# Reading an antibody's interface with an XRE family regulator

A glutamate projects from a helix of the target, an XRE family transcriptional regulator from Bacillota, and meets both chains of the binder, an antibody Fv. Every structure and outcome here is inferred from a computational prediction of that interface, not measured.

The target sequence is: MYNNLEAEIARKKIKKPDIAEKIGRTYNTLNLKISGKYPFTYDEALIIHESFFPECDFKELFKKSDLKNVS

The starting antibody is: VH: QVQLVQSGAEVKKPGASVKVSCKAFGYTFTKYSIHWVRQAPGQGLEWVGWIGGYTGITNYAQKFQGRVTMTRDTSISTAYMELSRLRSDDTAVYYCARSAIKNLKWDIWGQGTMVTVSS VL: DIQMTQSPSSVSASVGDRVTIACRASESIDNYLNWYQQRPGKAPQLLIYAASNLQSGVPSRFSGSGSGTDFTLTINSLQPEDFATYYCQQGYDLPKTFGGGTKLEIK

Computed backbone of the complex, before any changes:
């Protein structure tokens, strides 16, 4: 789950269809990537950052928070 | 002077391929995506696919998957659509259009390229 | 795929008339609805984007309204140059889809 990315999308009132087109994915595929079920490619993450969130730190924006603690 | 200029009309036989070019003027090519749309004579508009200007990522309508290839050359600000294994029902005018970053409006269209497929 | 249903398929009208064209999406597309005008032999031209925003250079007699699934294009006081075919298009999701078109003819 990319919680910081979701928070910035909500804070800036950016619409997910704009993001999805910018990276060439369907709306559903974008949601699966944001939830962490599918990965972002490096290029996808770069273009999202540059196009919509240039003021955010890249590493913090794409920080995953849904790590397994059970072995 | 923002414009998209497409290559000239093509006449092809069934089974051949066609490659249509779309050259951008007056804007930063890599900041916009390019959509391809076709219109058969007397018919409505049909989406073929798109290509991202910066990334080169593509997405094609299912009916063209496996027959269409979209590319771009950022050094000359030009997008391309190649359609293979042509058949008579591919006869149409093919348009390129750029999509704005927000609201996804298509504000600039090429003039169209007539592709005629006949035996 | 999001289906776009446009009505009527044709309208016969006179200069000075008001015309309304409807477009319905099969699922919510928010305000991602564009309207285009196409003259015979020409490329489509953008009129309205985001359901209600007038594109630069388009006369104010054109207006758009709606959100979600139901949208309208209104042309107030038709002019001779307005006789063309009009298309709605959803920009919400892939594949991008168009309405079937509305041919506006002079009466």
């Amino acid at each position: 789950m990319y919680n910081n990315l979701e928070a910035e999308i909500a804070r800036k009132k950016i619409k997910k269809p704009d993001i999805a087109e910018k990276i060439g994915r369907t709306y559903n595929t974008l949601n699966l990537k944001i939830s962490g079920k599918y990965p972002f490619t490096y290029d996808e993450a770069l273009i999202i950052h540059e196009s919509f969130f240039p003021e955010c730190d890249f590493k913090e924006l794409f920080k995953k928070s849904d790590l397994k603690n059970v072995s | 002077q923002v414009q998209l200029v497409q290559s000239g009309a093509e006449v092809k036989k069934p089974g051949a391929s066609v490659k249509v070019s779309c050259k951008a003027f007056g804007y930063t090519f890599t900041k916009y995506s390019i959509h391809w749309v076709r219109q058969a004579p007397g018919q409505g508009l049909e989406w073929v696919g798109w290509i991202g200007g910066y990334t080169g990522i593509t997405n094609y309508a299912q009916k063209f998957q496996g027959r269409v290839t979209m590319t771009r050359d950022t050094s000359i600000s030009t997008a391309y659509m190649e359609l293979s294994r042509l058949r008579s029902d591919d006869t149409a005018v093919y348009y390129c259009a750029r999509s704005a970053i927000k609201n996804l409006k298509w504000d600039i269209w090429g003039q169209g390229t007539m592709v005629t497929v006949s035996s | 795929d999001i289906q776009m249903t446009q009505s009527p398929s044709s309208v016969s009208a006179s200069v000075g008339d008001r015309v309304t064209i409807a477009c319905r999406a099969s699922e919510s597309i928010d305000n991602y609805l564009n309207w285009y005008q196409q003259r015979p032999g020409k490329a489509p031209q953008l009129l309205i984007y985001a359901a209600s925003n007038l594109q630069s250079g388009v006369p104010s007699r054109f207006s758009g309204s709606g959100s979600g699934t139901d949208f309208t294009l209104t042309i107030n006081s038709l002019q001779p140059e307005d006789f063309a075919t009009y298309y709605c298009q959803q920009g919400y999701d892939l594949p991008k889809t168009f309405g079937g078109g509305t041919k506006l003819e002079i009466k």

Antibody residues carry H: for the heavy chain or L: for the light chain and are numbered sequentially along each. Target residues, such as that glutamate, Glu21, have no prefix. Each candidate is made from, and compared with, the working design, the best so far.

## The heavy-chain loops along Asp18 to Gly24

H:Asn103, in CDR-H3, only grazes Asp18. How does H:Asn103→Leu alter recognition of the target? Predicted recognition is about the same, so the working design stays. The leucine makes a backbone hydrogen bond to Asp18, which probably asks little of its side chain.

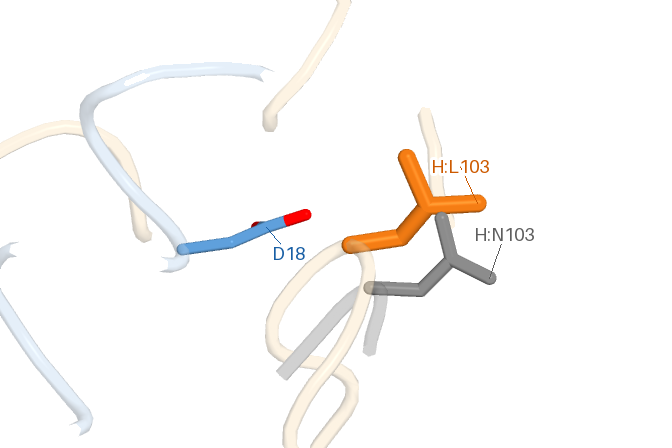
H:Asn103→Leu is shown beside Asp18, with the old side chain gray, the new one orange and the target blue. These views use one predicted model apiece and draw its polar contacts as dashes; some don't hold up in repeat predictions, and the text doesn't count them.

H:Ile57, in CDR-H2, brushes Ile23 and Gly24. Should we expect H:Ile57→Val to change binding or leave it intact? The prediction leaves it essentially intact, and the mutation is set aside. Valine keeps the same faint contacts, suggesting that isoleucine's extra carbon does little.

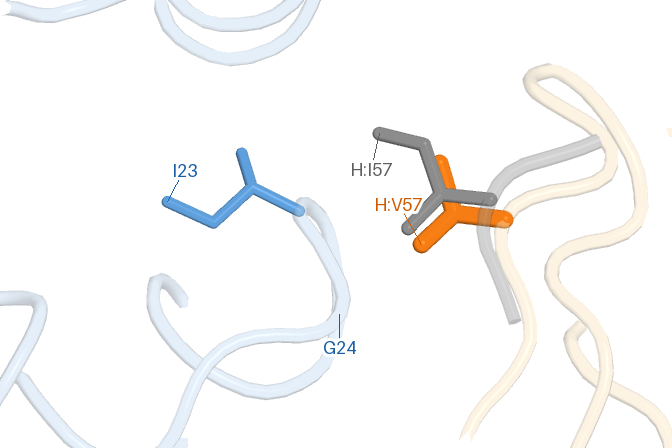
H:Ile57→Val is shown with Ile23 and Gly24.

In CDR-H3, H:Ile101 just reaches Asp18 and Lys22, while H:Leu104 rests against Asp18 and Glu21. Is H:Ile101→Asp + H:Leu104→Trp a gain, a loss or neutral for binding? It is predicted to be neutral, and neither mutation is kept. The aspartate forms a salt bridge with Lys22, and tryptophan covers the same residues as leucine. The new charge pair may only repay the cost of shedding water, though the individual effects are unknown.

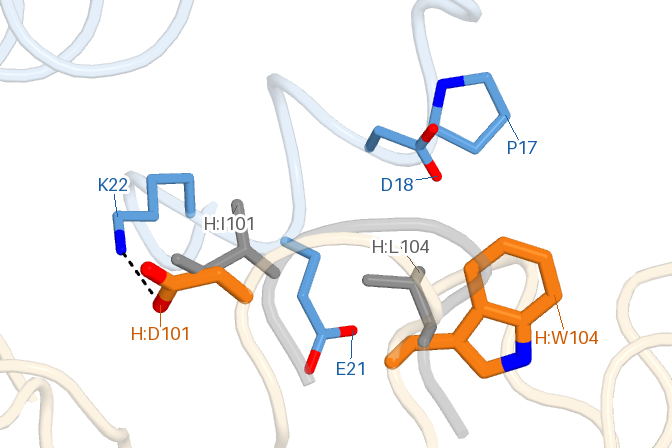
H:Ile101→Asp + H:Leu104→Trp is shown with Pro17, Asp18, Glu21 and Lys22.

H:Tyr54, in CDR-H2, has no consistent partner, whereas H:Ser99, in CDR-H3, hydrogen-bonds to Glu21. Is H:Tyr54→Ala + H:Ser99→Leu expected to increase affinity? No, a decrease is expected, and the candidate is dropped. It cannot be placed reliably on the target. Leucine cannot replace serine's hydrogen bond, a plausible cause, but the alanine may contribute too.

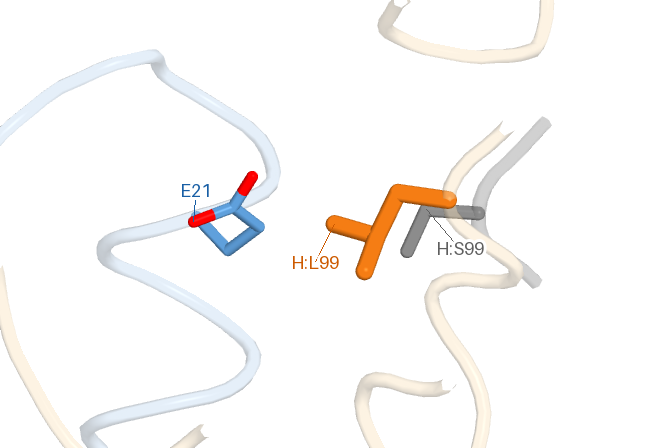
H:Ser99→Leu is shown beside Glu21.

## The charged side chains across the site

L:Asn31, in CDR-L1, hydrogen-bonds to Lys15. What does L:Asn31→Asp do to recognition? Modelled recognition hardly changes, so asparagine stays. Aspartate makes a salt bridge with Lys15, and H:Trp50 gains a hydrogen bond to Glu21. Because L:Asp30 already pairs with this lysine, another negative charge may add little.

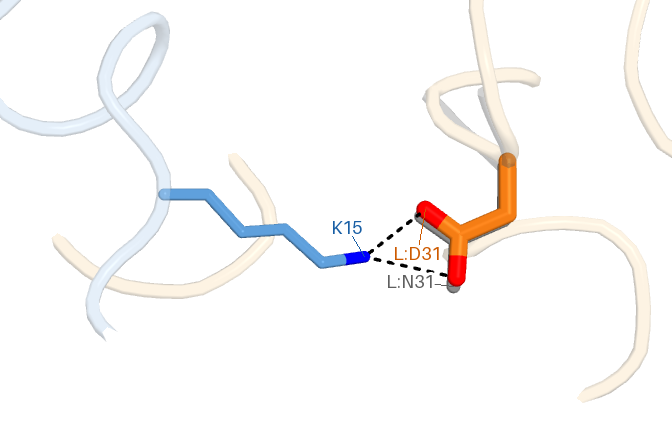
L:Asn31→Asp is shown beside Lys15.

H:Lys31, in CDR-H1, skims Lys22, and H:Tyr54 still lacks a lasting contact. Would H:Lys31→His + H:Tyr54→Phe leave binding intact or change it? Computed binding stays much as it is, and the pair is not adopted. Histidine makes a backbone hydrogen bond to Lys22, phenylalanine lies against Leu46 and Ile47, and H:Ile101 settles onto Lys22. Added contacts do not always make a better design.

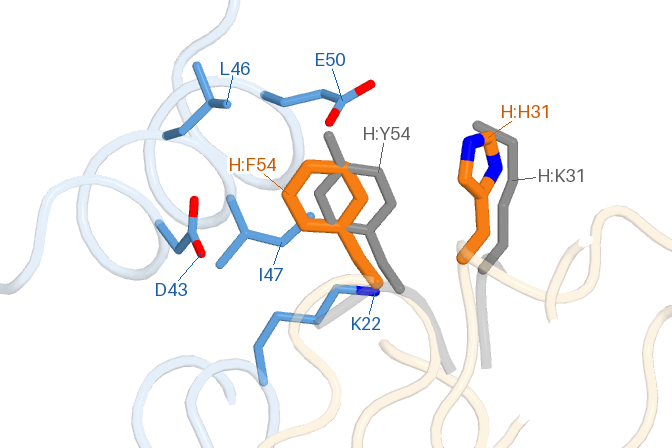
H:Lys31→His + H:Tyr54→Phe is shown with Lys22, Asp43, Leu46, Ile47 and Glu50.

H:Ser99 offers its hydroxyl to Glu21. Would you call H:Ser99→Lys a gain, a loss or neutral? It is a predicted loss, and serine stays. No dependable bound arrangement emerges. Lysine complements glutamate in charge, but this result and the earlier leucine candidate both fit a space too tight for larger side chains.

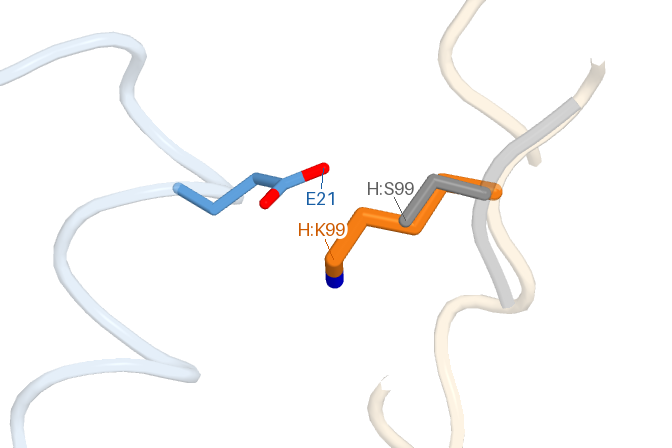
H:Ser99→Lys is shown near Glu21, with the variant laid onto the earlier design's pose.

H:Ser33, in CDR-H1, lightly touches Glu21, while H:Tyr54 holds nothing steadily. Should H:Ser33→Asp + H:Tyr54→Lys raise affinity? Yes, an increase is expected, and this becomes the working design. H:Asp33 forms a salt bridge with Lys22 and H:Lys54 with Glu50, while H:Ile101 now leans on Lys22 and Ser51. Matching the target's charges probably helps, although neither mutation can be credited alone.

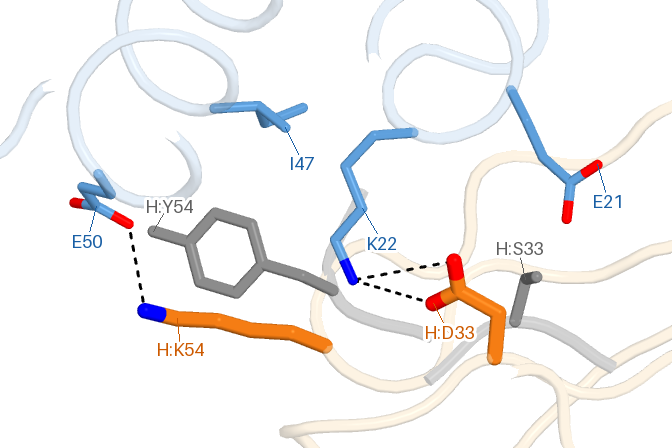
H:Ser33→Asp + H:Tyr54→Lys is shown with Glu21, Lys22, Ile47 and Glu50.

## Around Glu21 and Pro17

H:His35, in CDR-H1, hydrogen-bonds to Glu21. How does H:His35→Phe affect recognition? Predicted recognition worsens, so histidine is retained. Phenylalanine finds no stable contact. The hydrogen bonds from H:Ser99 to Glu21 and from H:Asn59 to the Gly24 backbone also disappear, as does the packing of H:Trp50 against Lys22. A nonpolar ring likely leaves the carboxylate unsatisfied and unsettles its neighbours.

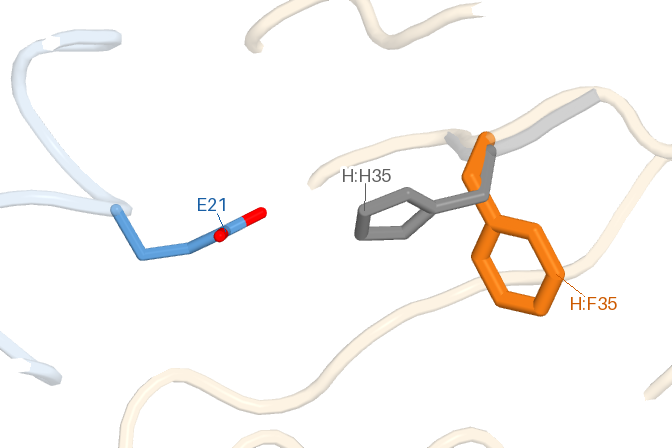
H:His35→Phe is shown beside Glu21.

L:Tyr92, in CDR-L3, sits against Pro17 and Tyr27. Should we expect L:Tyr92→Phe to preserve binding or change it? The prediction changes for the better, and the mutation joins the working design. Phenylalanine touches the same residues, so the contacts do not explain the improvement. Perhaps the hydroxyl is costly to bury here.

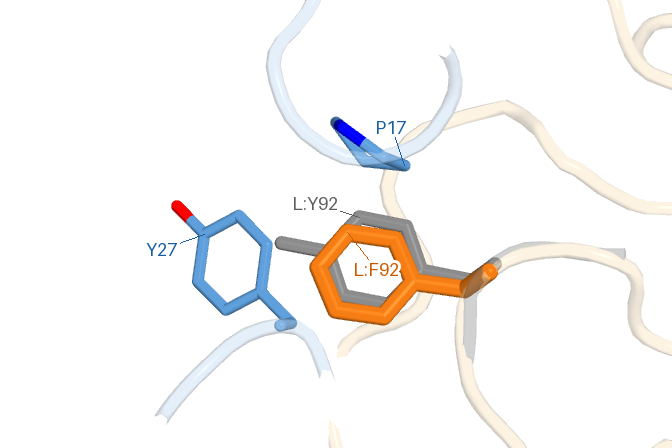
L:Tyr92→Phe is shown with Pro17 and Tyr27.

H:Leu104 lays its hydrocarbon against Asp18 and Glu21. Does H:Leu104→Ser count as a gain, a loss or neutral? It is a large predicted gain and is carried forward. Serine hydrogen-bonds to Glu21. H:Trp50 trades packing against Glu21 for Ile23, H:Lys54 meets Ile47, and H:Asn103 makes a backbone hydrogen bond to Asp18, while H:Ile101 leaves Lys22. A well-placed hydroxyl seems to suit this acidic patch better than the packing of leucine or tryptophan.

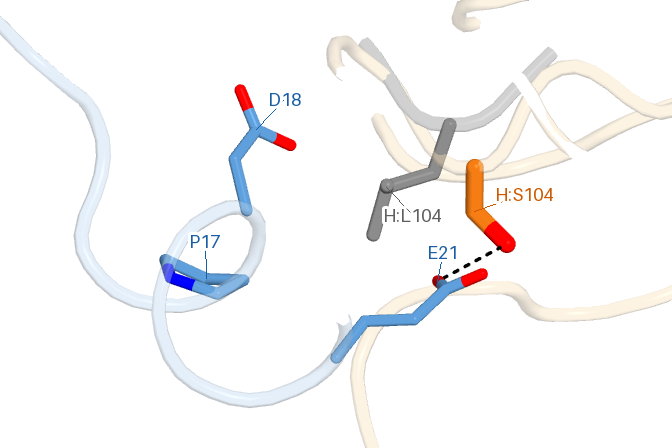
H:Leu104→Ser is shown with Pro17, Asp18 and Glu21.

## The patch around Asp18 and its flanks

H:Asp33 lies against Lys22 and pairs with its charge. L:Tyr32, in CDR-L1, covers Lys15, Pro17 and Asp18, hydrogen-bonding to the last. Is H:Asp33→Trp + L:Tyr32→Phe expected to increase affinity? No, a large decrease is expected, and both are discarded. The complex has no trustworthy predicted geometry. The mutations remove a charge and a hydroxyl that each had a partner, and either loss could matter.

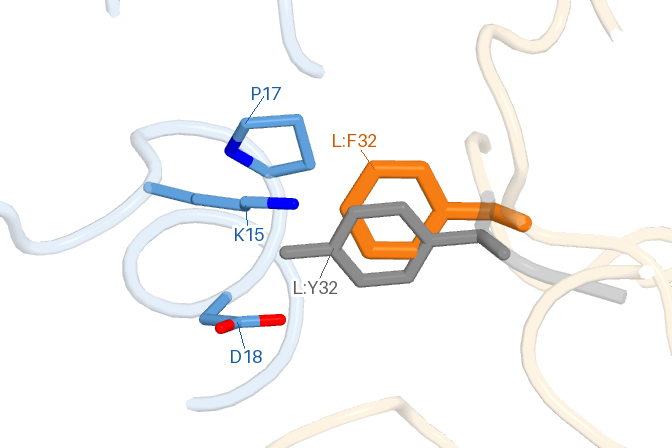
L:Tyr32→Phe is shown with Lys15, Pro17 and Asp18.

H:Lys54 touches Ile47 and bridges to Glu50, while L:Tyr32 holds Lys15, Pro17 and Asp18. How does H:Lys54→Asn + L:Tyr32→Asp alter recognition? Modelled recognition worsens sharply, and the working design stands. The antibody's placement is again uncertain. Losing the ring, putting an acid near Asp18 and giving up the Glu50 salt bridge are all possible causes.

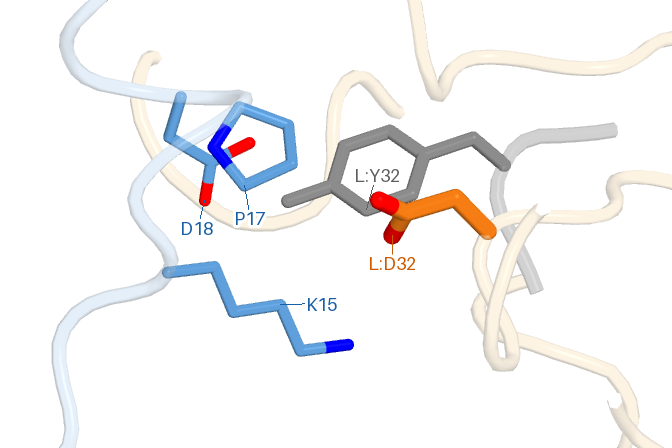
L:Tyr32→Asp is shown with Lys15, Pro17 and Asp18.

H:Ser104 hydrogen-bonds to Glu21. Will H:Ser104→Thr leave binding intact or change it? Predicted binding becomes far worse, so serine stays. Threonine presses against Glu21 without the hydrogen bond, and H:Ile101 loses its contact with Ser51. The added methyl group probably keeps the hydroxyl from lining up with the carboxylate.

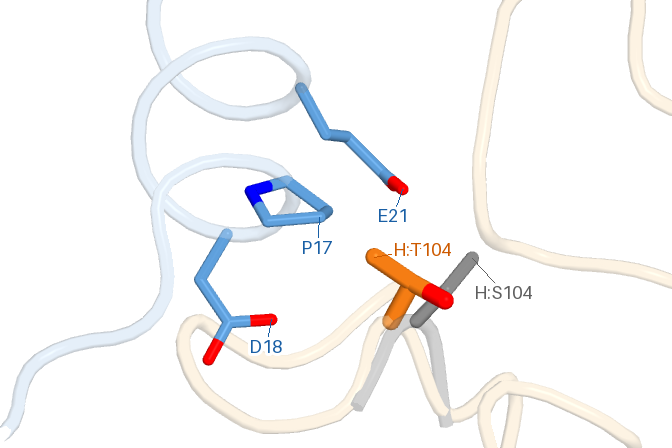
H:Ser104→Thr is shown with Pro17, Asp18 and Glu21.

L:Leu94, in CDR-L3, rests on the target loop at Gly24 and Arg25. Is L:Leu94→Ala a gain, a loss or neutral? It is a computed loss and is not kept. Alanine only brushes Thr26, H:Trp50 shifts from Ile23 back to Glu21, and H:Lys54 no longer packs against Ile47. Leucine's reach may help seat the whole antibody.

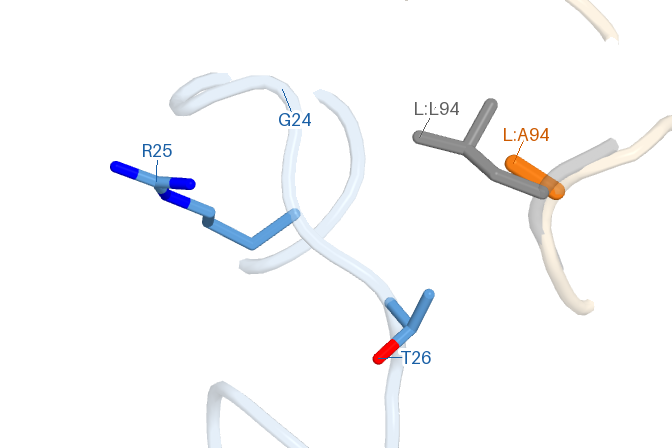
L:Leu94→Ala is shown with Gly24, Arg25 and Thr26.

L:Tyr32 spans Lys15, Pro17 and Asp18 and hydrogen-bonds to Asp18. Should L:Tyr32→Trp strengthen affinity? No, a steep drop is expected, and tyrosine remains. Tryptophan keeps the hydrogen bond but packs only against Lys15 and Pro17. The salt bridge from L:Asp30 to Lys15 goes, along with the packing of H:Trp50 on Ile23 and H:Lys54 on Ile47. The larger ring may push the partners out of alignment.

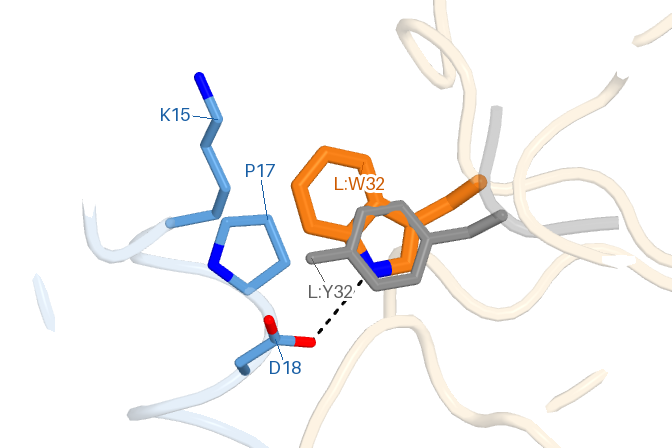
L:Tyr32→Trp is shown with Lys15, Pro17 and Asp18.

## The whole interface

The best design overall carries H:Ser33→Asp + H:Tyr54→Lys + H:Leu104→Ser + L:Tyr92→Phe. It ranks far above the start, and its interface is confidently predicted.

Its sequence is: VH: QVQLVQSGAEVKKPGASVKVSCKAFGYTFTKYDIHWVRQAPGQGLEWVGWIGGKTGITNYAQKFQGRVTMTRDTSISTAYMELSRLRSDDTAVYYCARSAIKNSKWDIWGQGTMVTVSS VL: DIQMTQSPSSVSASVGDRVTIACRASESIDNYLNWYQQRPGKAPQLLIYAASNLQSGVPSRFSGSGSGTDFTLTINSLQPEDFATYYCQQGFDLPKTFGGGTKLEIK

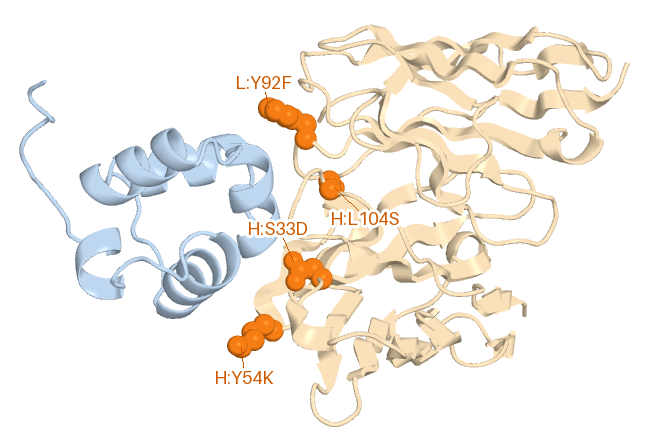
The final complex is shown with the target pale blue, the binder pale orange and the side chains that differ from the start as orange spheres.

The predictions favor a closely fitted polar surround for Glu21: hydrogen bonds from H:His35, H:Ser99 and H:Ser104, and a salt bridge from L:Lys96. They also favor H:Asp33 and H:Lys54, introduced together, as opposite charges for Lys22 and Glu50. On the light chain, they prefer tyrosine at L:32 against Asp18, phenylalanine at L:92 against Pro17 and Tyr27, and leucine's reach at L:94.

They argue against bulk at H:99, a nonpolar ring at H:35, a larger ring at L:32, a shortened side chain at L:94 and even an extra methyl on H:Ser104. Since some added salt bridges bring no predicted benefit, the fit of a polar group appears to matter as much as its charge.